Mutating a minibinder against 3,4-dihydroxy-2-butanone-4-phosphate synthase

The surface that the binder covers is made mostly of loops, with a few strand residues among them, and it mixes charged, polar and hydrophobic side chains. It belongs to 3,4-dihydroxy-2-butanone-4-phosphate synthase from Mycobacteriales, an enzyme of riboflavin biosynthesis. Nothing here has been tested at the bench: every structure and every effect on binding is computed.

The target sequence is: MSTEAEGISVLAQGDLILLHHDDRIVFVACAGTATTEQVSFIVRHSTGFVQVALHERDCDRLLLPESTPTSRSTTARCYGQCVTVDAASGVSTGISGADRARTARTLADSRSRPEDLARPGHLVPVRVGPEVLHGLLTVAAAALTLTDAALPEFSGAVFADLEGIGDPTTVANVRDAESFADQHHLTLVTTAVTTTTAHPRIRHTGSFSHSLSRLSPNSP

The starting binder, 87 residues long, is: MIRLRARERGDRLRIRFRDDDGDRYRIVAPASDLDGALIQLMAFLIDHNLNLNSPLFRRIRELMKRGDPDSIREAFRLLSDYFKDES

Computed backbone of the complex, before any changes:
């Protein structure tokens, strides 16, 4: 029995999992069936910066602009973040568990149109192109692969980084993930990049070694 | 190393930043709606392997979890001061 197969079964039942991909530990839920309770749980135990992985074609249909720059490499589009959104209707402020769950379901619904989203909002769509998806180059791609297998009639994976347990100033490591999964009776799935070529930044998802420094402006 | 500049122009906030590979990014949001822009920026920083265990990141995360307007403005001020550009 594979860990991925168990995770897919859990997601197909409408439940959430933990995903370890490279050095990232994230909650994952199917966006098409996201519930208030799932989103509230994720927000309570994660960094609180909730993202939704979407296929590139769904982002195109929804007119979700990516923030990726002009690239000099073939893998430059691996990051894929778009403008934040809320559902345009059926939400109040957009930040509650109920409101973000509704936004996630709106993003996942193949019938949704650009006008069904308000911009900006409180969920981050993440554009996943075919090369990124097939190589599992990002944690977003890994999450989306699992949710596609679980519920193929919907598109989209809700994910957010597990907050560090031993050191709350950092994101979780594998030990934190194992402890949290045991405590909360969650399935923990491990995946890894499947291609020999990756954008260098993508491979450092679970280890944050950069320091922030003074920046020179560039006005494109 | 992430290089970042934030400027308010009219009713919009524009945030530009550059990663170590020289790729450039832009977030544009209404100046009246900082929490969406900050959520996007913080998710970006996580995705780009920034060191999130700093006291600054913890403070910003705490302020954004509170969610009230004063806390959101303080979180933005802390980020802006940390990334203050030289002109």
């Amino acid at each position: 029995m594979s860990t991925e197969a168990e995770g897919i079964s859990v997601l197909a039942q409408g439940d959430l999992i933990l995903l370890h991909h490279d050095d990232r530990i994230v909650f994952v839920a199917c966006a098409g069936t996201a519930t208030t309770e799932q989103v509230s749980f994720i927000v309570r135990h994660s960094t609180g910066f909730v993202q939704v992985a979407l296929h590139e074609r769904d982002c195109d249909r929804l007119l979700l602009p990516e923030s990726t720059p002009t690239s000099r490499s073939t893998t430059a589009r691996c990051y894929g973040q778009c403008v934040t959104v809320d559902a345009a209707s059926g939400v109040s402020t957009g930040i509650s568990g109920a409101d973000r769950a509704r936004t996630a379901r709106t993003l996942a619904d193949s019938r949704s149109r650009p006008e069904d989203l308000a911009r900006p909002g409180h969920l981050v769509p993440v554009r996943v192109g075919p090369e990124v998806l097939h190589g599992l180059l990002t944690v977003a791609a890994a999450a989306l692969t699992l949710t596609d297998a679980a519920l193929p009639e919907f598109s989209g994976a809700v994910f957010a980084d597990l907050e560090g347990i031993g050191d709350p100033t950092t994101v979780a490591n594998v030990r934190d993930a194992e402890s949290f999964a045991d405590q909360h009776h969650l399935t923990l799935v491990t995946t890894a990049v499947t291609t020999t070529t990756a954008h260098p930044r993508i491979r450092h998802t679970g280890s944050f070694s950069h320091s922030l420094s003074r920046l020179s402006p560039n006005s494109p | 190393m992430i290089r970042l500049r934030a400027r308010e122009r009219g009713d919009r906030l524009r945030i530009r930043f550059r990663d170590d590979d020289g790729d450039r990014y832009r977030i544009v949001a209404p100046a009246s709606d900082l929490d969406g822009a900050l959520i996007q920026l913080m998710a970006f920083l996580i995705d780009h392997n920034l060191n999130l265990n700093s006291p600054l990141f913890r403070r910003i995360r705490e302020l954004m979890k509170r969610g009230d307007p004063d806390s959101i403005r303080e979180a933005f001020r802390l980020l802006s001061d940390y990334f203050k550009d030289e002109s």

Each variant is made from the best design so far and compared with it.

The D47N form of the binder is predicted to grip the target far more tightly than the starting design. With Asp47 in its first helix, the binder cannot be placed reliably on the target. With Asn47 it settles, and the new side chain hydrogen bonds to Arg24 and Gln51 on the target's strands. An aspartate might seem the natural partner for an arginine, but its carboxylate only accepts hydrogen bonds. The similarly sized amide also donates them and costs less to bury, which may explain the difference. D47N is carried forward.

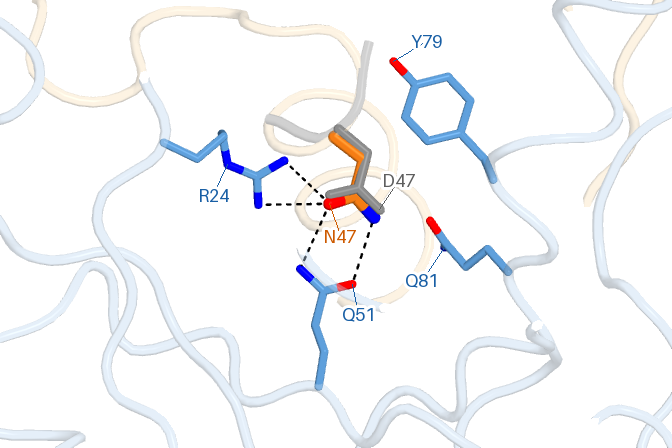
D47N is shown with the old side chain in gray, the new one in orange, and target residues Arg24, Gln51, Tyr79 and Gln81 in blue. Here and below, any dashes link polar atoms that lie close in one sampled model; the text goes by what most predictions agree on, which may be fewer bonds.

Computationally, the binder carrying Q40N binds comparably to the best design so far. Gln40, also in the first helix, hydrogen bonds to the target's Ser67, makes a backbone hydrogen bond with Gln81, and rests against Val83 and Thr84. The shorter Asn40 adds hydrogen bonding to Ser67 and Gln81 but gives up the packing. As the binder moves, its Met64 meets the target's Ile95 and its Asp35 loses a hydrogen bond to His122. Gains and losses appear to cancel, and Gln40 stays.

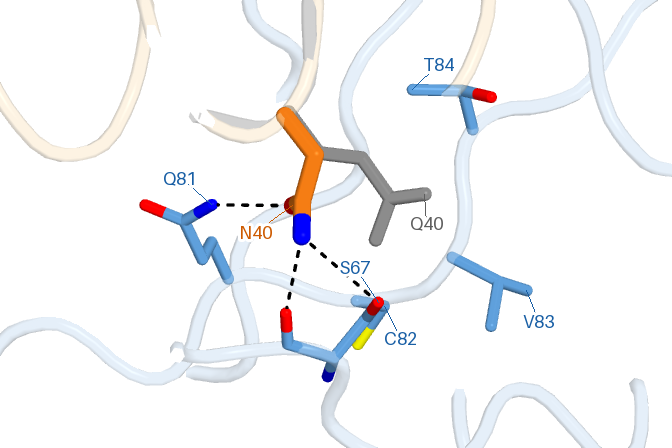
Q40N is shown with target residues Ser67, Gln81, Val83 and Thr84.

The predicted affinity conferred by D35P roughly equals that of the best design so far. Asp35, early in the first helix, hydrogen bonds to the target's His122, whereas proline only grazes His122 and Ile95. Proline is often tolerated near the start of a helix, and a new hydrogen bond from the binder's Asn49 to the target's Asp23 may offset the lost one. The mutation is not kept.

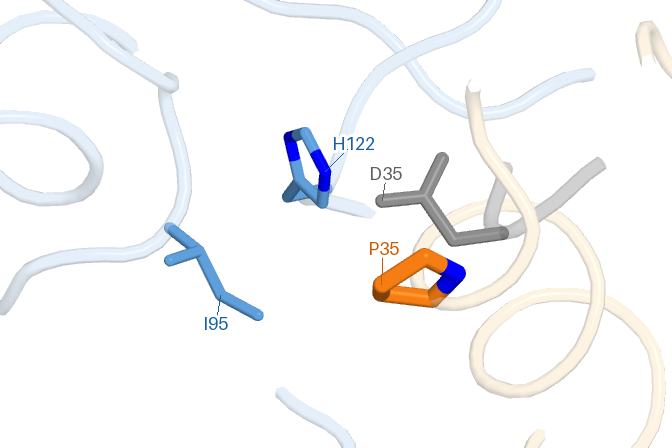
D35P is shown with target residues Ile95 and His122.

The modelled interaction made by the I46F variant loses strength against the best design so far. Ile46, in the first helix, lies against the target's Thr47 and Phe49. Phe46 still reaches Thr47, but the binder is displaced and the ring meets Asp161 instead of Phe49. Trading a hydrophobic partner for a charged one is a plausible cost, and suggests that the ring is too bulky here. Ile46 is retained.

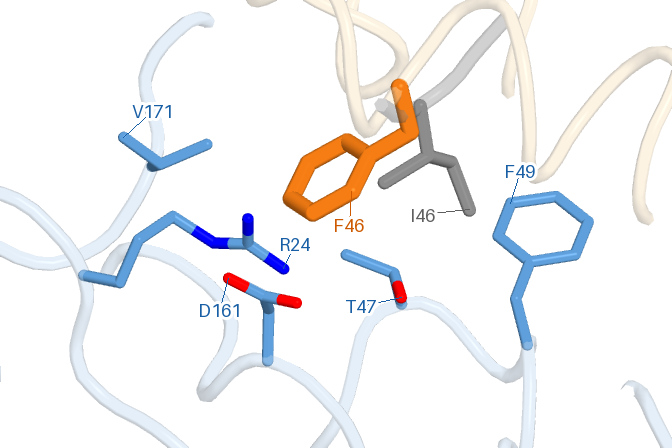
I46F is shown with target residues Thr47, Phe49 and Asp161.

The R26Y form is predicted to hold the target about as tightly as the best design so far. Arg26, on the binder's third strand, only brushes the target's Ser67, Thr68 and Pro69, and Tyr26 makes no lasting contact. There seems to be little to lose at this position, and Arg26 stays.

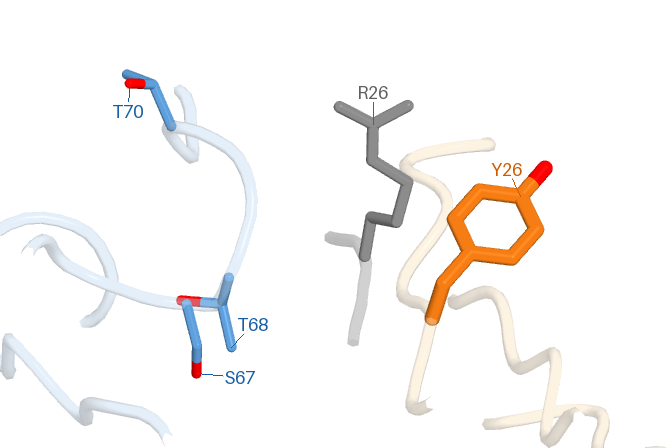
R26Y is shown with target residues Ser67, Thr68 and Thr70.

In the computation, the binder carrying N47Q compares very unfavorably with the best design so far. Asn47 hydrogen bonds to the target's Arg24 and Gln51, but with Gln47 the binder no longer has a dependable placement. Glutamine offers the same amide, one methylene farther out. Since aspartate has the length of asparagine and glutamine has its chemistry, the site appears to need both together. Asn47 remains.

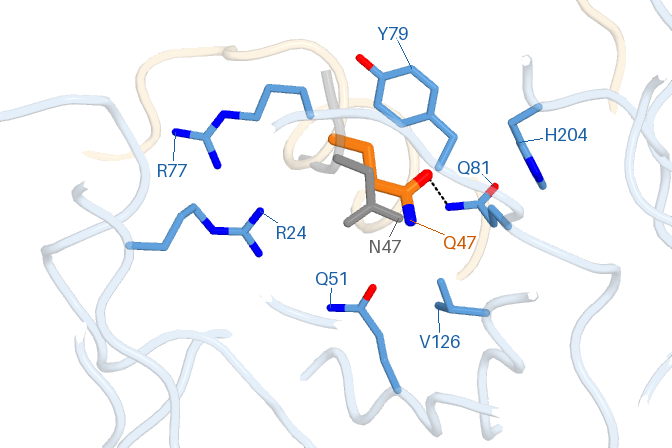
N47Q is shown with target residues including Arg24, Gln51, Tyr79 and Gln81.

The computed affinity conferred by L52F is about level with that of the best design so far. In the loop after the first helix, Leu52 makes only glancing contact with the target's Phe49, and Phe52 does the same with Thr169. The binder repositions so that its Arg58 leans on Thr169, while its Arg61 and Lys65 hydrogen bond to the target backbone at Pro168 and Ser46, respectively. These new contacts bring no net advantage, and Leu52 stays.

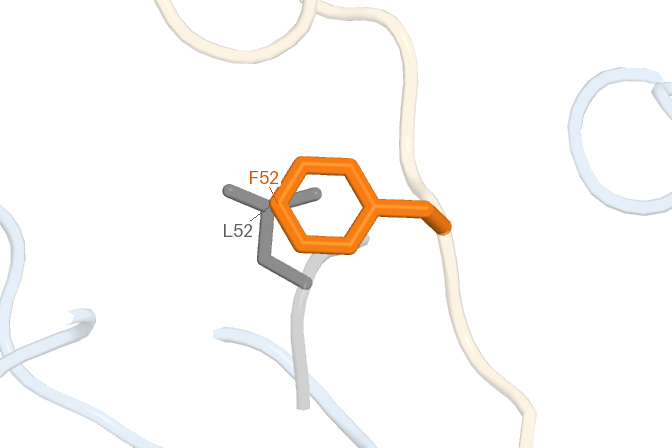
L52F is shown with the old binder laid onto the new pose and no target residue near enough to draw.

The interaction modelled for the D35S variant keeps about the strength of the best design so far. Serine stays only lightly in touch with the target's His122, without the hydrogen bond that Asp35 makes. Proline and serine both forgo that bond at no evident cost, so it is probably dispensable. Neither offers a gain, and Asp35 is retained.

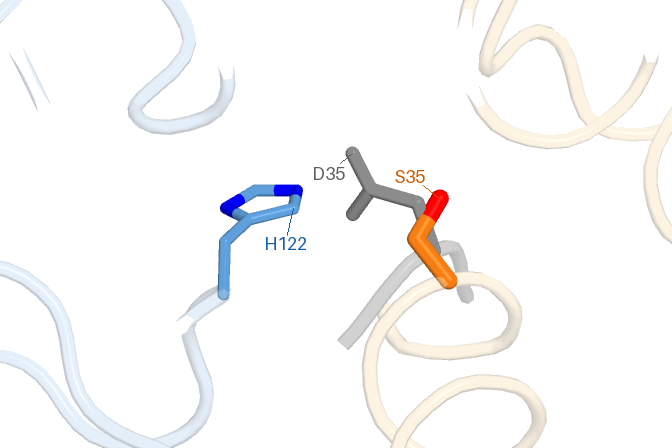
D35S is shown with target residue His122.

The D20L form is expected to grip the target about as well as the best design so far. Neither Asp20 nor Leu20, in a binder loop, keeps in contact with the target. A hydrophobic side chain usually needs a surface to bury itself against, and this one appears to find none. The mutation is set aside.

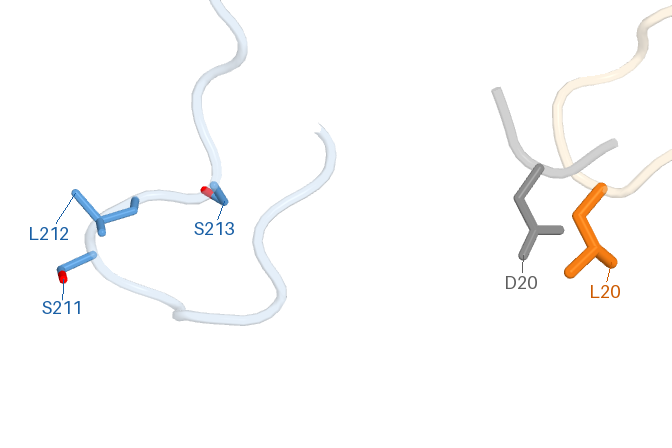
D20L is shown with target residues Ser211, Leu212 and Ser213.

Computationally, the binder carrying both D33E and R61K binds favorably compared with the best design so far. In the loop before the first helix, Glu33 rests on the target's Pro120 just as Asp33 does. In the second helix, Arg61 hydrogen bonds to the target backbone at Thr47, lies against Phe49 and forms a salt bridge with Glu163. Lys61 preserves the salt bridge, but hydrogen bonds to the backbone at Ser46 and lies against Thr47. The slimmer lysine may fit better, although the mutations come together and neither can be credited alone. Both are carried forward.

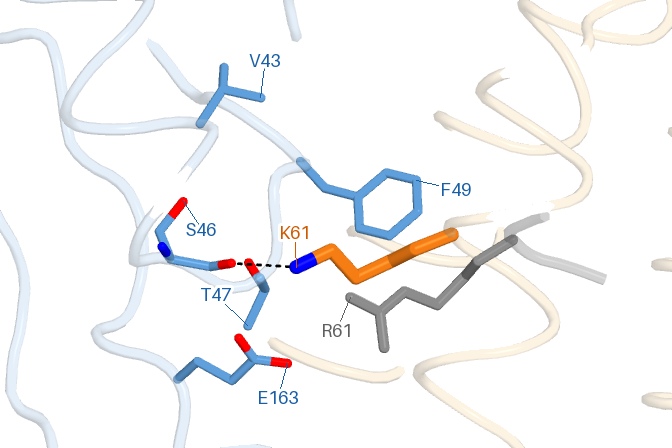
R61K is shown with target residues Ser46, Thr47, Phe49 and Glu163.

The predicted affinity conferred by P30F together with E33Y trails far behind that of the best design so far. Pro30 has no persistent contact with the target, and Glu33 lies against the target's Pro120. With aromatic rings at both loop positions, no reliable complex emerges. Losing the proline could loosen the loop, or either ring could crowd its surroundings, but the effects cannot be separated. Both mutations are dropped.

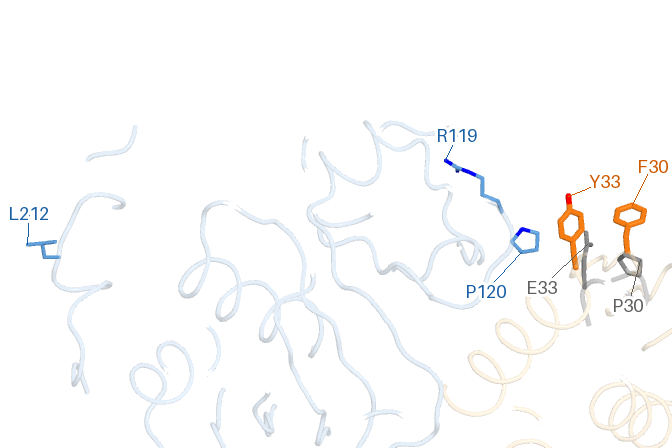
P30F and E33Y are shown with target residues Arg119, Pro120 and Leu212.

The interaction made by the S54G variant is computed to be about as strong as that of the best design so far. Ser54, at the start of the second helix, hydrogen bonds to the target backbone at Thr169. Glycine has no hydroxyl, but its own backbone bonds to that of the target's Pro168, perhaps as a substitute. Elsewhere, the binder's Asp23 comes away from the target's Ser73. Ser54 stays.

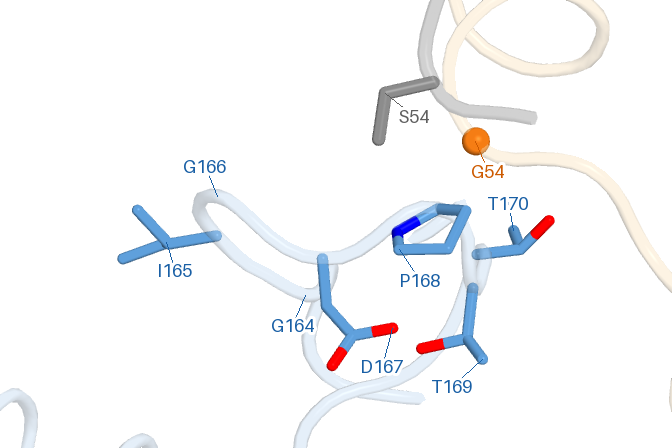
S54G is shown with target residues including Asp167, Pro168, Thr169 and Thr170.

The N53S form is predicted to bind with much the same strength as the best design so far. Asn53, in the loop between the first and second helices, skims the target's Thr170, and Ser53 skims Pro168 and Thr170. The binder's Asp23 again parts from the target's Ser73. These contacts seem to matter little, and Asn53 is retained.

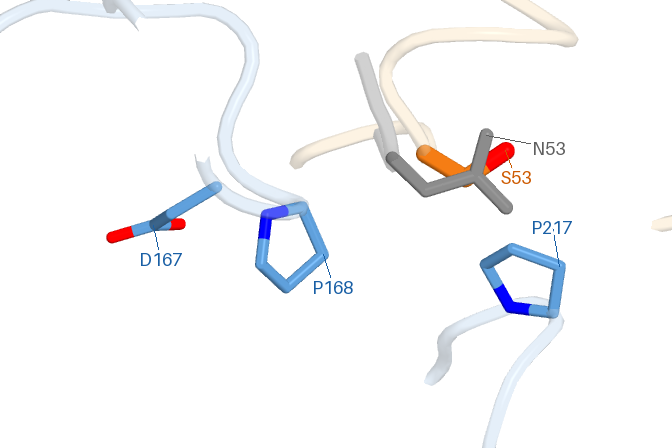
N53S is shown with target residues Asp167, Pro168 and Pro217.

In the model, the binder carrying Y25F binds more favorably than the best design so far. Tyr25, on the third strand, sits against the target's Pro69 and Ala76, whereas Phe25 has no consistent contact with the target. The binder's Asp23 also loses its hydrogen bond and packing with the target's Ser73. The contacts therefore do not explain the gain. Removing the hydroxyl may let the binder seat itself better elsewhere, but that is conjecture. Y25F is carried forward.

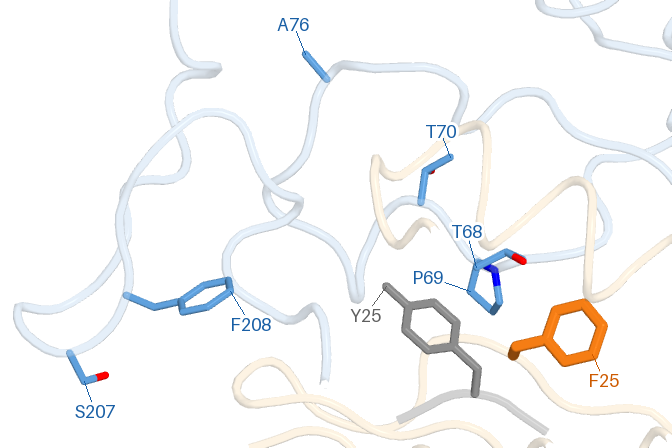
Y25F is shown with target residues Thr68, Pro69, Thr70 and Ala76.

The affinity predicted for K61H falls far short of that of the best design so far. In that design, Lys61 lies along the target's Phe49 and forms a salt bridge with Glu163. With His61, the binder's position becomes uncertain. Histidine is shorter, stiffer and mostly uncharged at neutral pH, so it probably cannot supply the far-reaching positive charge that lysine and arginine both offer. Lys61 stays.

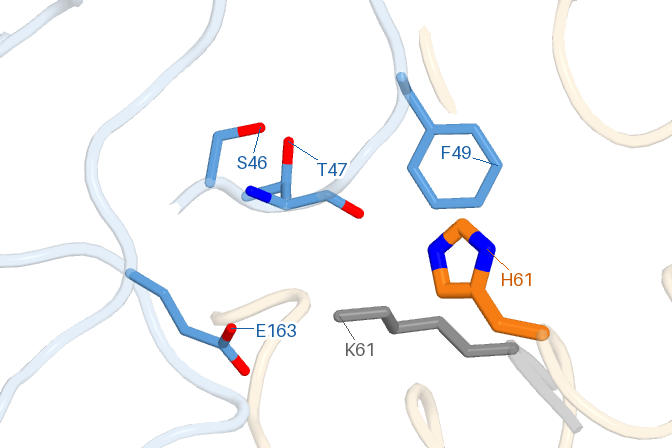
The K61H variant is laid onto the earlier design's pose, with target residues Ser46, Thr47, Phe49 and Glu163.

The best design overall carries Y25F, D33E, D47N and R61K. It forms a confidently modelled interface and is predicted to bind far better than the starting design.

Its sequence is: MIRLRARERGDRLRIRFRDDDGDRFRIVAPASELDGALIQLMAFLINHNLNLNSPLFRRIKELMKRGDPDSIREAFRLLSDYFKDES

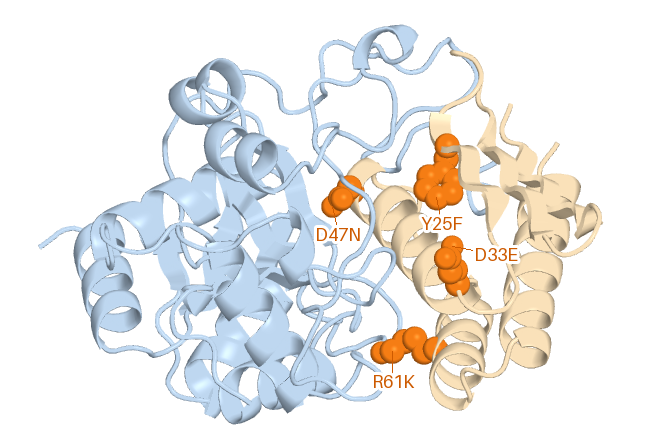
The whole final complex is shown with the target in pale blue, the binder in pale orange, and the side chains that differ from the start as orange spheres.

The predictions favor a binder that combines precise polar contacts with hydrophobic cover for the target's Phe49. Position 47 calls for a short, neutral amide: in the final design, Asn47 hydrogen bonds to the target's Arg24, Gln51 and Gln81 and rests against Cys78. Position 61 favors a long, positively charged side chain that reaches the target's Glu163. Position 46 favors a compact aliphatic one, with Ile46 joining the binder's Ile39, Met42 and Phe57 around Phe49, although those others are not varied here. At position 40, either amide serves to engage the target's Ser67 and Gln81.

Away from this core, the predictions prefer phenylalanine to tyrosine at binder position 25, for reasons that remain unclear, and are indifferent to the substitutions tried at 20, 26, 35, 52, 53 and 54. They argue against aspartate or glutamine at 47, histidine at 61, phenylalanine at 46, and the pairing of phenylalanine at 30 with tyrosine at 33.